Substitutions in a minibinder against a Kurthia cobinamide kinase family protein

The target was a cobinamide kinase / cobinamide phosphate guanyltransferase family protein from Kurthia.

Target sequence: MHIIIGGAYNGKRKYVTEQLKTQAVEWCNDLQHSNIENEYAEILVITDLEKQIEPFLNEPEKEVAETFFNKIVKNGFKYKSIYVIIEDIGRGIVPIVSEKRKLRDVLGRLYQLLFAESQTITRIWYGIPQKIK

Starting binder sequence: SRFARRLRRLSDEELLNYIEHRVVVPGEEDIDIMTPVQLKASIKSARVALEVAEDRLPGASPAHAARFRELIERLTRRIRELEEARQ

Computed backbone of the complex, before any changes:
């Protein structure tokens, strides 16, 4: 599992496309749908986790994070490798609105699970990659 | 293909959601930087999805038929763009 992290518009998708230039790639922005093996793709790239999690913020945060983590891992077993594109949770004091706080708390829990499971973590800052792990 | 058989086992709702979120993904990759390997795989996946969607359309409910028509148009346009990039 390879994690690509950065802020919006930092070139994460472009970076992943170039890193995987010799391989067939499938993109996924919603894990709630059927997990169908596609033999034409070697690599799965998962995006938009924040949007995917938003409908579930009334559920216990730990259970939501673990459910999404398990979906990511389960989807990845069918591919040579999996890439997960995530946004920086941000830094400093957060949040004013309770729903935004819940989202950040769920994402924080999910990101800890992803970081522990990952082989690599790369941060993209204004198009510049920095390997953290 | 095995992919085609797996897609044909999905319900209409499952198939529509799969195509929308796995085959014609919003915020799609930049076609201009795709390699021949990536173009070929994307075209194959999209052509299989198109074939299955076209086969499902005649029997679909009115609500599903509208979504199938939209996704068929998106798949057709996407395949054309990918094929043009291969030349």
């Amino acid at each position: 599992m390879h994690i690509i992290i950065g802020g919006a518009y930092n070139g994460k998708r472009k970076y992943v496309t170039e890193q995987l230039k010799t391989q067939a790639v499938e993109w996924c922005n919603d894990l709630q749908h059927s997990n169908i093996e596609n033999e034409y793709a070697e690599i799965l790239v998962i995006t938009d986790l924040e949007k995917q999690i938003e409908p579930f913020l009334n559920e216990p945060e730990k259970e939501v994070a673990e459910t999404f983590f398990n979906k990511i891992v389960k989807n990845g077993f069918k591919y040579k490798s999996i890439y997960v594109i995530i946004e920086d949770i941000g830094r400093g004091i957060v949040p004013i609105v309770s729903e935004k706080r819940k989202l950040r708390d769920v994402l924080g829990r999910l990101y800890q699970l992803l970081f522990a499971e990952s082989q690599t973590i790369t941060r993209i800052w204004y198009g510049i990659p920095q390997k953290i792990k | 293909s095995r992919f085609a058989r797996r897609l044909r086992r999905l319900s209409d709702e499952e198939l529509l959601n799969y195509i929308e979120h796995r085959v014609v993904v919003p915020g799609e990759e930049d076609i201009d930087i795709m390699t021949p390997v990536q173009l070929k795989a994307s075209i194959k996946s999209a052509r299989v999805a198109l074939e299955v969607a076209e086969d499902r359309l005649p029997g679909a409910s009115p609500a599903h038929a509208a979504r199938f028509r939209e996704l068929i148009e998106r798949l057709t346009r996407r395949i054309r763009e990918l094929e043009e990039a291969r030349q």

All structures and changes in binding described here came from prediction, not from measurement.

The first step put asparagine in place of Ser45 in the binder's third helix, and predicted affinity was lower. Both side chains hydrogen-bonded to target Asn38, but binder Val37 lost its contact with target Ala24, so the longer residue may have nudged the helix. The starting design remained the reference, the best design so far.

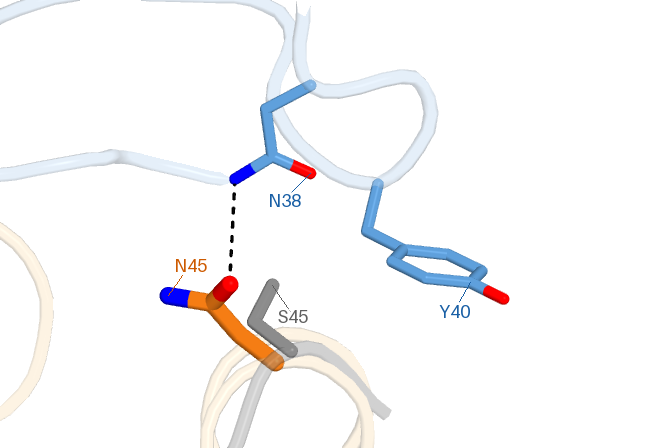
Asparagine (orange) in place of binder Ser45 (gray), with target Asn38 and Tyr40 (blue). Throughout, dashed lines are the polar contacts of just the one model drawn; a bond that most other predictions lack is treated as absent in the text.

The second step, asparagine in place of Phe3 and arginine in place of His21, was predicted to impair binding severely. In the reference, Phe3 in the first helix lay against target Ile36, Asn38 and Tyr40, while His21 in the second shared a backbone hydrogen bond with target Asn29. The variant could not be placed reliably on the target. Losing the phenyl ring's hydrophobic cover was a plausible cost, though not separable from the other substitution.

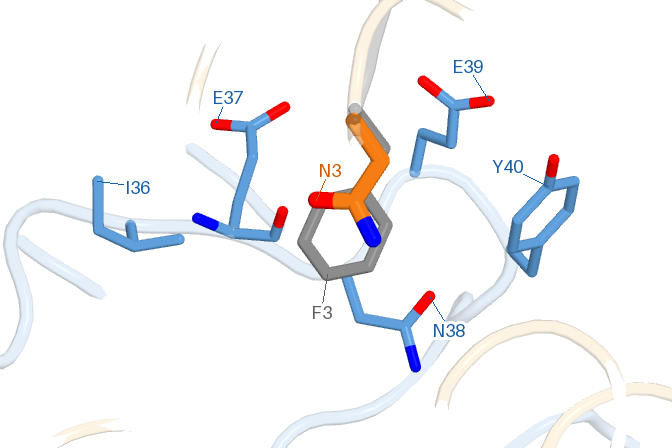
Asparagine in place of binder Phe3, with target residues Ile36 through Tyr40.

The third step brought histidine in place of Asn17, leucine in place of Val24 and asparagine in place of Pro26, and was predicted to boost binding greatly. Asn17, in the second helix, had hydrogen-bonded to target His33; the broader histidine ring instead rested on target Asp30 and Gln32 and bonded to the latter's backbone. In the binder's following loop, Asn26 reached target Trp27, while position 24 still had no consistent partner. Binder Arg22 also gained a bond to the backbone of target Ser34. No one substitution could be credited, and all three entered the new reference.

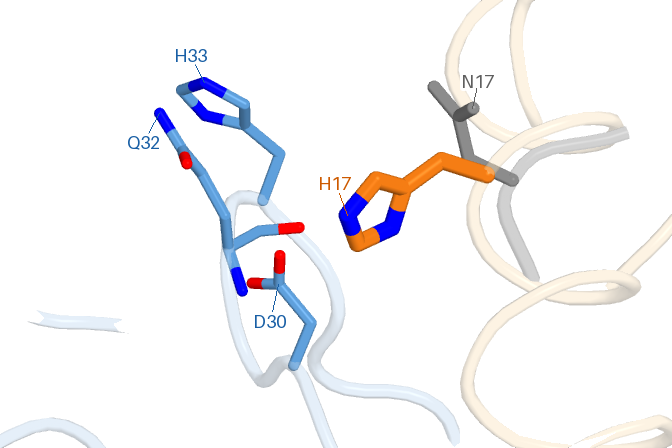
Histidine in place of binder Asn17, with target Asp30, Gln32 and His33.

Proline in place of Glu28, the fourth step, was favored by the calculation. Neither residue at this loop position touched the target consistently in this comparison, so the contacts did not explain the gain. Proline restricts the backbone and may have steadied the loop. It was carried forward.

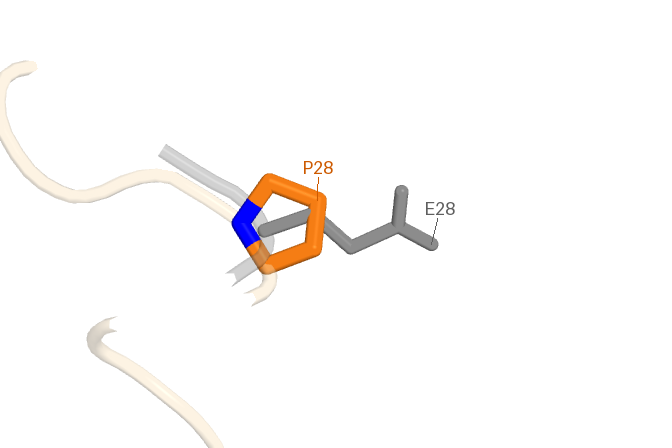
Proline in place of binder Glu28, with no target residue near enough to draw.

With valine in place of His17, asparagine in place of Tyr18 and tryptophan in place of Asn26, the fifth step was expected to give a much weaker binder. Val17 touched target His33 rather than Asp30 and Gln32. Next to it, Asn18 bonded to the target backbone at Asn35 and Ile36 but lacked tyrosine's hydrogen bond to target Glu26. Trp26 stayed against target Trp27. The new contacts apparently did not make up for those of the two rings, and the reference was kept.

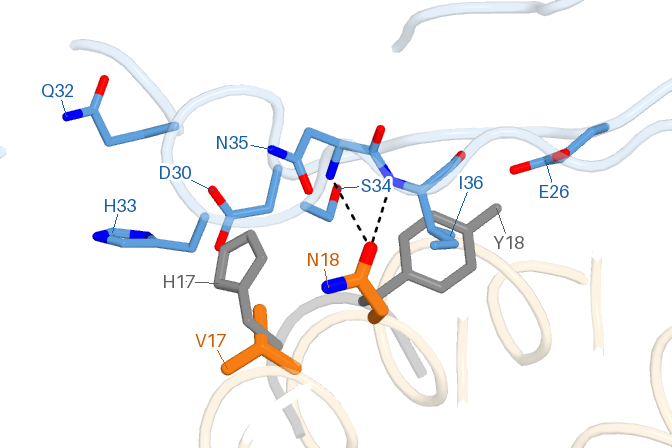
Asparagine in place of binder Tyr18 and valine in place of His17, with target Glu26, Asp30 and Gln32 through Ile36.

In the sixth step, leucine in place of Arg22 was predicted to diminish binding sharply. From the second helix, the arginine had formed a salt bridge with target Glu26 and hydrogen bonds to target Asn75 and Tyr79. Leucine kept a contact with target Cys28 but could supply none of these polar bonds, and the backbone link between binder His21 and target Asn29 also disappeared. As a lone substitution, this was good evidence that the site suited a long, positively charged hydrogen-bond donor. Arg22 stayed.

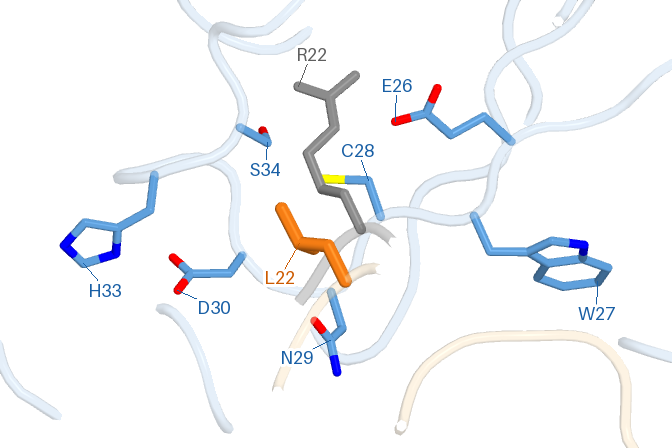
Leucine in place of binder Arg22, with target residues including Glu26, Cys28, Asp30 and Ser34.

The seventh step put proline in place of Phe3 and arginine in place of Gln38, and predicted affinity was far lower. No trustworthy complex emerged. Proline removed the ring beside target Ile36 and Tyr40, and arginine may have been too long to reproduce the bonds that Gln38 made from the third helix to the backbone of target Thr17 and Leu20. Neither was retained.

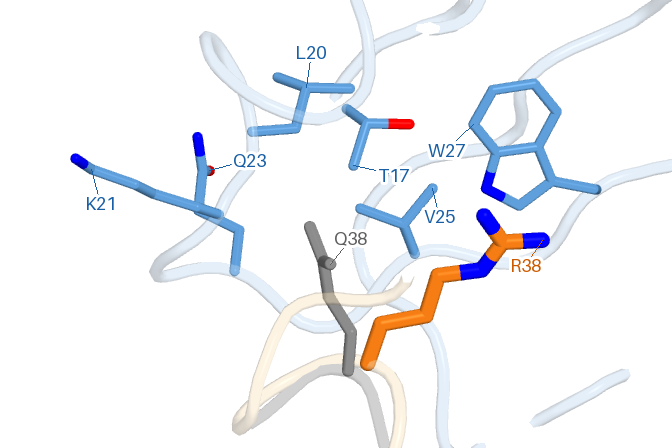
Arginine in place of binder Gln38, with target residues including Thr17, Leu20 and Lys21.

Proline in place of Val25 and serine in place of Thr35, the eighth step, were predicted to improve binding. Both lay in the loop between the second and third helices. Pro25 kept valine's contact with target Asn29 but not Trp27, and Ser35 bonded to the backbone of target Lys21 just as threonine had. Binder Arg22 recovered its bond to the target Ser34 backbone, lost in the fourth step. A better-shaped loop was one possible explanation, and the pair joined the reference.

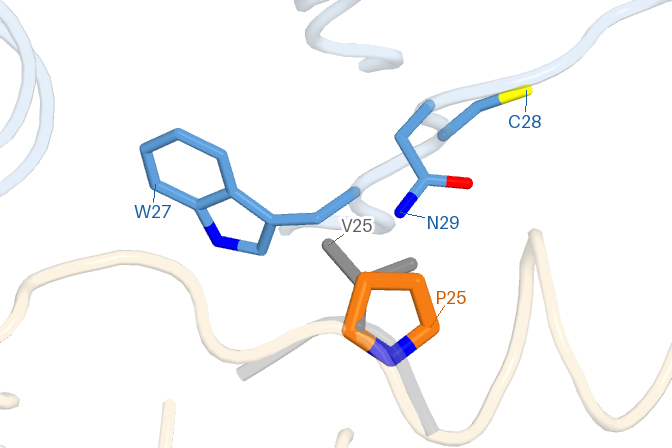
Proline in place of binder Val25, with target Trp27, Cys28 and Asn29.

The ninth step, tryptophan in place of His21, was strongly disfavored by the calculation. Histidine had held target Asn29 through hydrogen bonds, including the one between backbones, and leaned on target Asp30. Tryptophan only grazed them, and neighboring binder Arg22 lost its bond to target Asn75. The indole was probably too bulky for so close an approach of the two chains, and the reference stood.

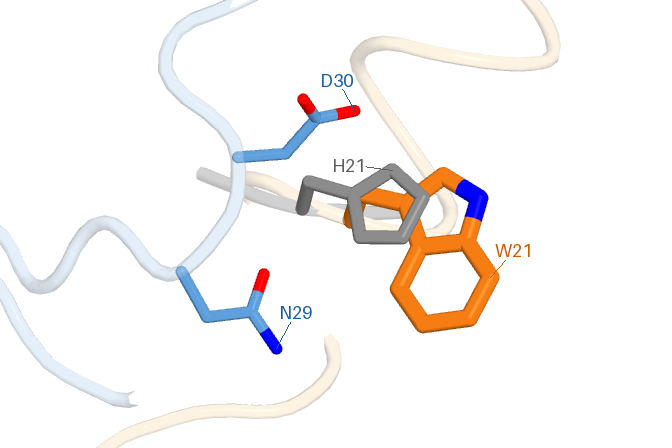
Tryptophan in place of binder His21, with target Asn29 and Asp30.

The tenth step combined glutamate in place of Pro25, leucine in place of Gly27 and threonine in place of Ser35, and predicted affinity fell steeply. The binder loop lost the contact of Pro25 with target Asn29 and the backbone bond from Gly27 to target Arg13, while binder His21 lost its bonds to Asn29. Thr35 still held target Lys21. Suspicion therefore fell on removing proline and glycine, whose unusual backbone preferences may have shaped the loop. All three substitutions were dropped.

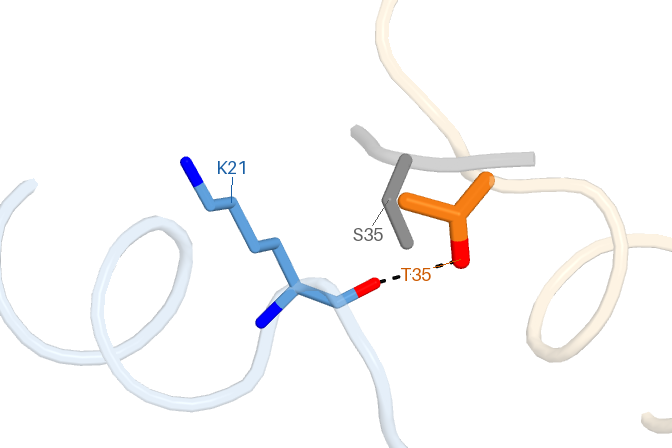
Threonine in place of binder Ser35, with target Lys21.

Methionine in place of Arg6, the eleventh step, left predicted affinity about the same. From the first helix it still lay along target Ile36 and Glu37. Arginine's salt bridge to Glu37 was gone, but binder Arg2 took it over, which may have offset the loss. The reference kept Arg6.

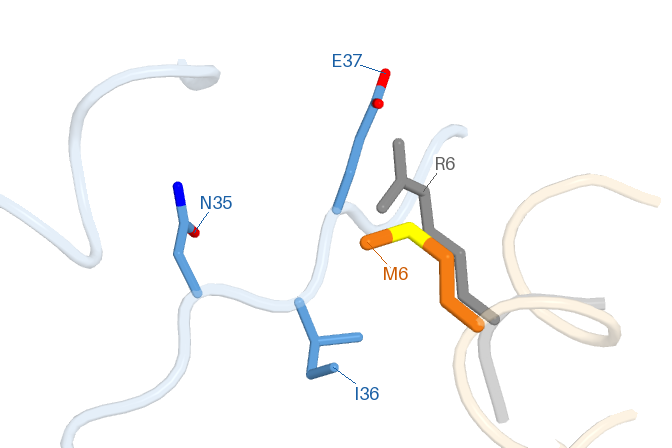
Methionine in place of binder Arg6, with target Asn35, Ile36 and Glu37.

The twelfth step introduced methionine in place of Phe3, aspartate in place of His17 and tyrosine in place of His21, and was predicted to impair binding greatly. Met3 missed target Ile36, Tyr21 lacked the bonds to target Asn29, and Asp17 retained only target His33, perhaps repelled by the like charge of target Asp30. Binder Tyr18 and Arg22 lost hydrogen bonds too. The damage was too widespread to assign to one substitution, and the reference was unchanged.

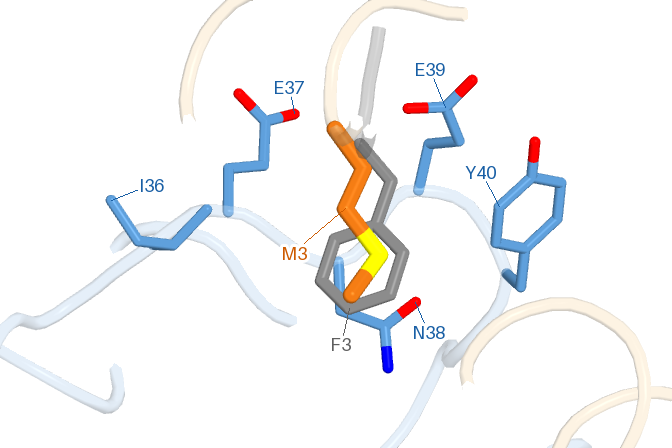
Methionine in place of binder Phe3, with target residues Ile36 through Tyr40.

In the thirteenth step, phenylalanine in place of Leu10 and leucine in place of Met34 made no clear difference to predicted binding. Both were loop positions: residue 10 still rested on target Ile36, and residue 34 still only brushed target Thr17. Neither hydrophobic exchange found a new partner, and neither was adopted.

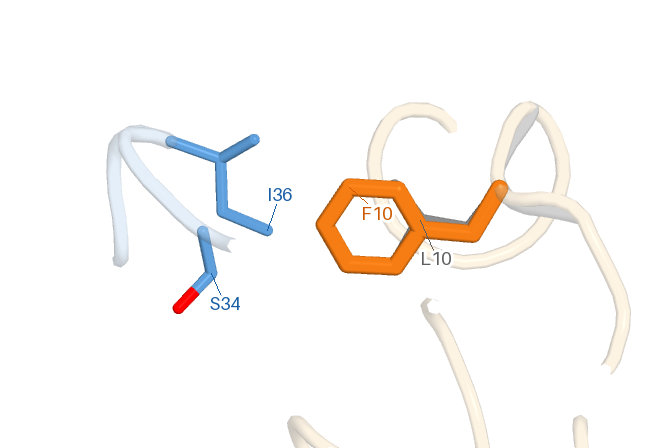
Phenylalanine in place of binder Leu10, with target Ser34 and Ile36.

The fourteenth step put asparagine in place of His17, glutamate in place of Pro28 and threonine in place of Ser35, and the result was expected to be a far weaker binder. All three restored starting residues. Asn17 gave up target Asp30 and Gln32, and Glu28 lost the contacts that proline by then made with target Thr17 and Trp27. Thr35 behaved like serine, but binder Tyr18 and His21 lost their bonds to target Glu26 and Asn29, respectively. This was consistent with the earlier gains, and the reference stood.

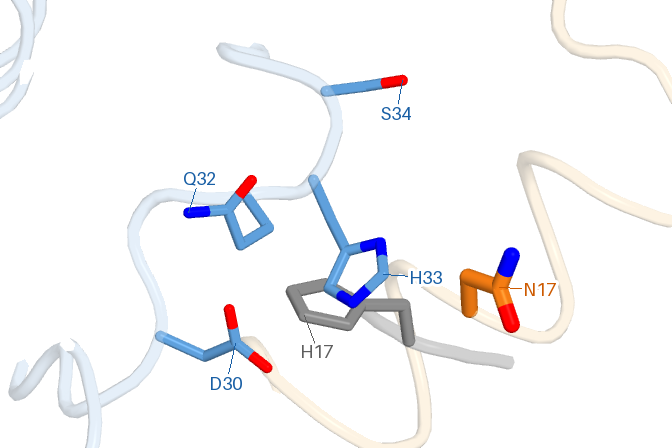
Asparagine in place of binder His17, with target Asp30, Gln32, His33 and Ser34.

Tyrosine in place of Val37, the fifteenth step, was neither favored nor disfavored by the calculation. In the third helix, it covered target Thr22, Gln23 and Ala24 as valine had, and added a hydrogen bond to target Glu42. Such a bond may gain little if it merely replaces bonds to water. Valine was kept.

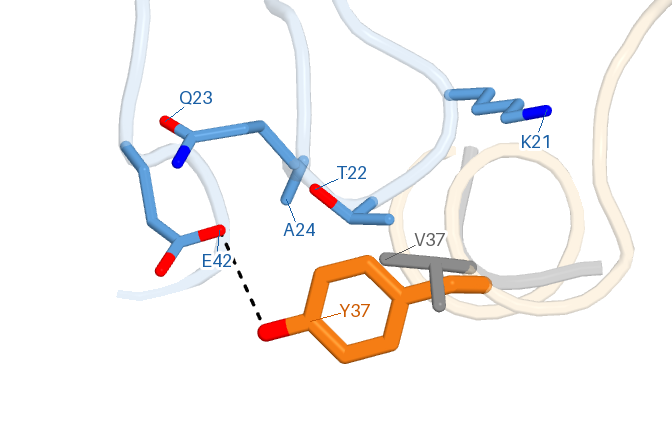
Tyrosine in place of binder Val37, with target Lys21 through Ala24 and Glu42.

The sixteenth step, with glutamine in place of Asn26, glutamate in place of Ser35 and serine in place of Gln38, was predicted to diminish binding markedly. The variant's position on the target was uncertain. In the reference, Asn26 bonded through its backbone to target Arg13, while Ser35 and Gln38 bonded to the target backbone at Thr17, Leu20 and Lys21. Charged glutamate cannot donate a hydrogen bond as serine does, and serine lacks glutamine's reach, so that attachment may have failed. None was carried forward.

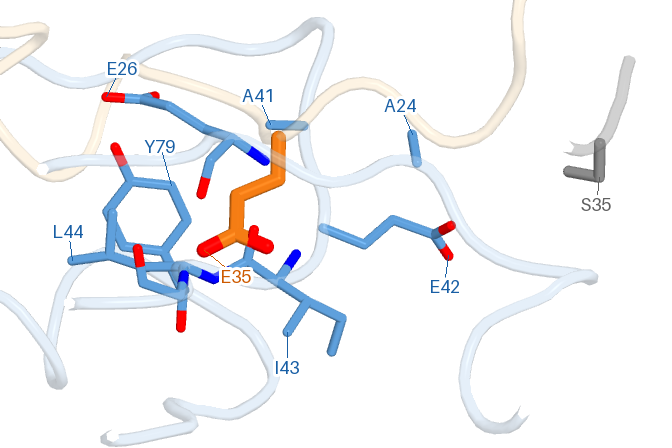
Glutamate in place of binder Ser35, overlaid on the reference pose, with target residues including Ala24, Glu26, Leu44 and Tyr79.

For the seventeenth step, arginine in place of His17, proline in place of Arg22 and tyrosine in place of Ala41, predicted affinity was much lower. Pro22 only grazed target Asn29, forfeiting arginine's whole polar network, and may also have distorted the second helix. Arg17 engaged target His33 alone, while Tyr41 in the third helix added a contact with target Tyr40. Given the sixth step, losing Arg22 was probably a major cost. The reference remained.

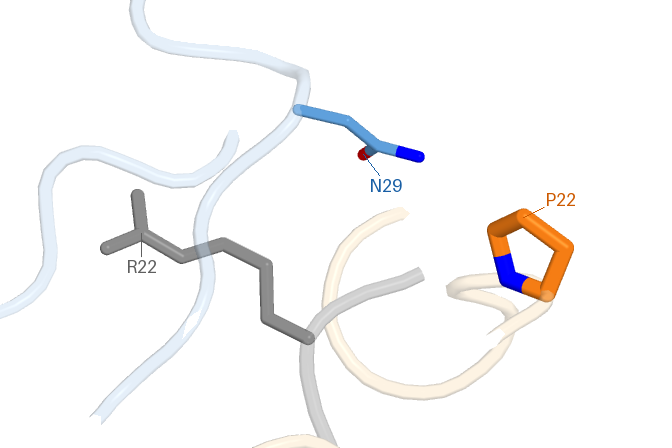
Proline in place of binder Arg22, with the earlier binder overlaid on the new pose and target Asn29 drawn.

The eighteenth step, lysine in place of Phe3, lysine in place of Arg22 and alanine in place of Val37, was heavily disfavored by the calculation. With no dependable model of the complex, the reasons were conjectural. Lys3 put a charge where a ring had covered target Ile36, and Ala37 offered less surface to target Thr22 through Ala24. Lys22 kept the positive charge but lacked the branched head with which arginine reached several partners. The variant was set aside.

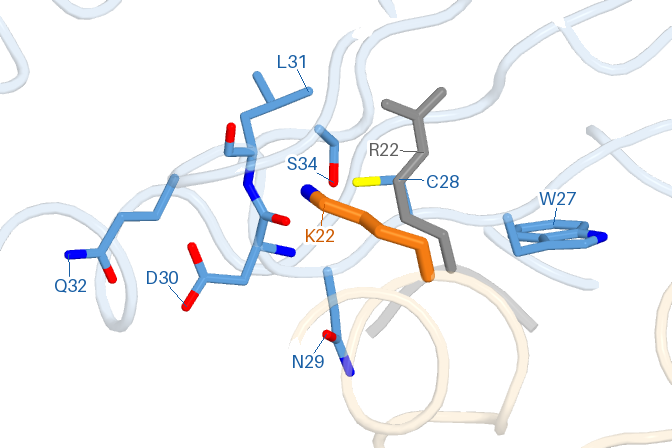
Lysine in place of binder Arg22, overlaid on the reference pose, with target Trp27 through Gln32 and Ser34.

The best design was thus the reference from the eighth step, carrying His17, Leu24, Pro25, Asn26, Pro28 and Ser35. Its predicted affinity was far higher than that of the starting binder, and its interface was modelled with confidence.

Final binder sequence: SRFARRLRRLSDEELLHYIEHRVLPNGPEDIDIMSPVQLKASIKSARVALEVAEDRLPGASPAHAARFRELIERLTRRIRELEEARQ

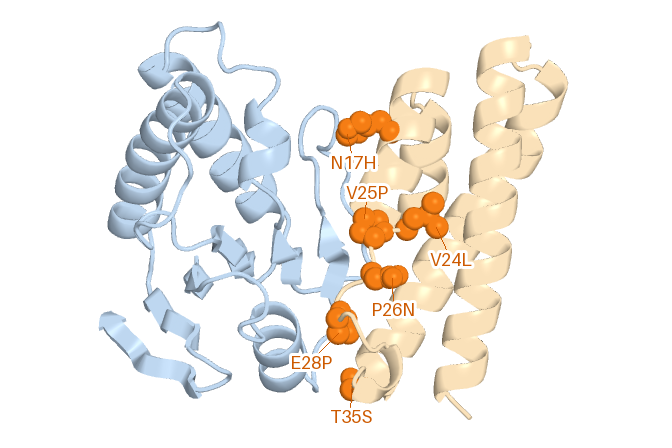
The final complex, with the target pale blue, the binder pale orange and side chains that differ from the start as orange spheres.

Against this target, the predictions favored a polar center on the binder's second helix. The clearest cases were arginine at 22, reaching target Glu26, Asn75 and Tyr79, and histidine at 21, close against target Asn29. Combined substitutions also pointed, less directly, to histidine at 17 beside target Asp30 and Gln32, tyrosine at 18 bonded to target Glu26, and phenylalanine at 3 over target Ile36 and Tyr40.

Beyond that center, they favored a binder loop with prolines at 25 and 28 and glycine at 27, followed by a small hydroxyl residue at 35 and glutamine at 38 to bond to the target backbone. Binder positions 6, 10, 34 and 37 tolerated the alternatives tried without gain. The predictions argued against asparagine at 45, larger aromatics at 21, and giving up either the ring at 3 or the arginine at 22.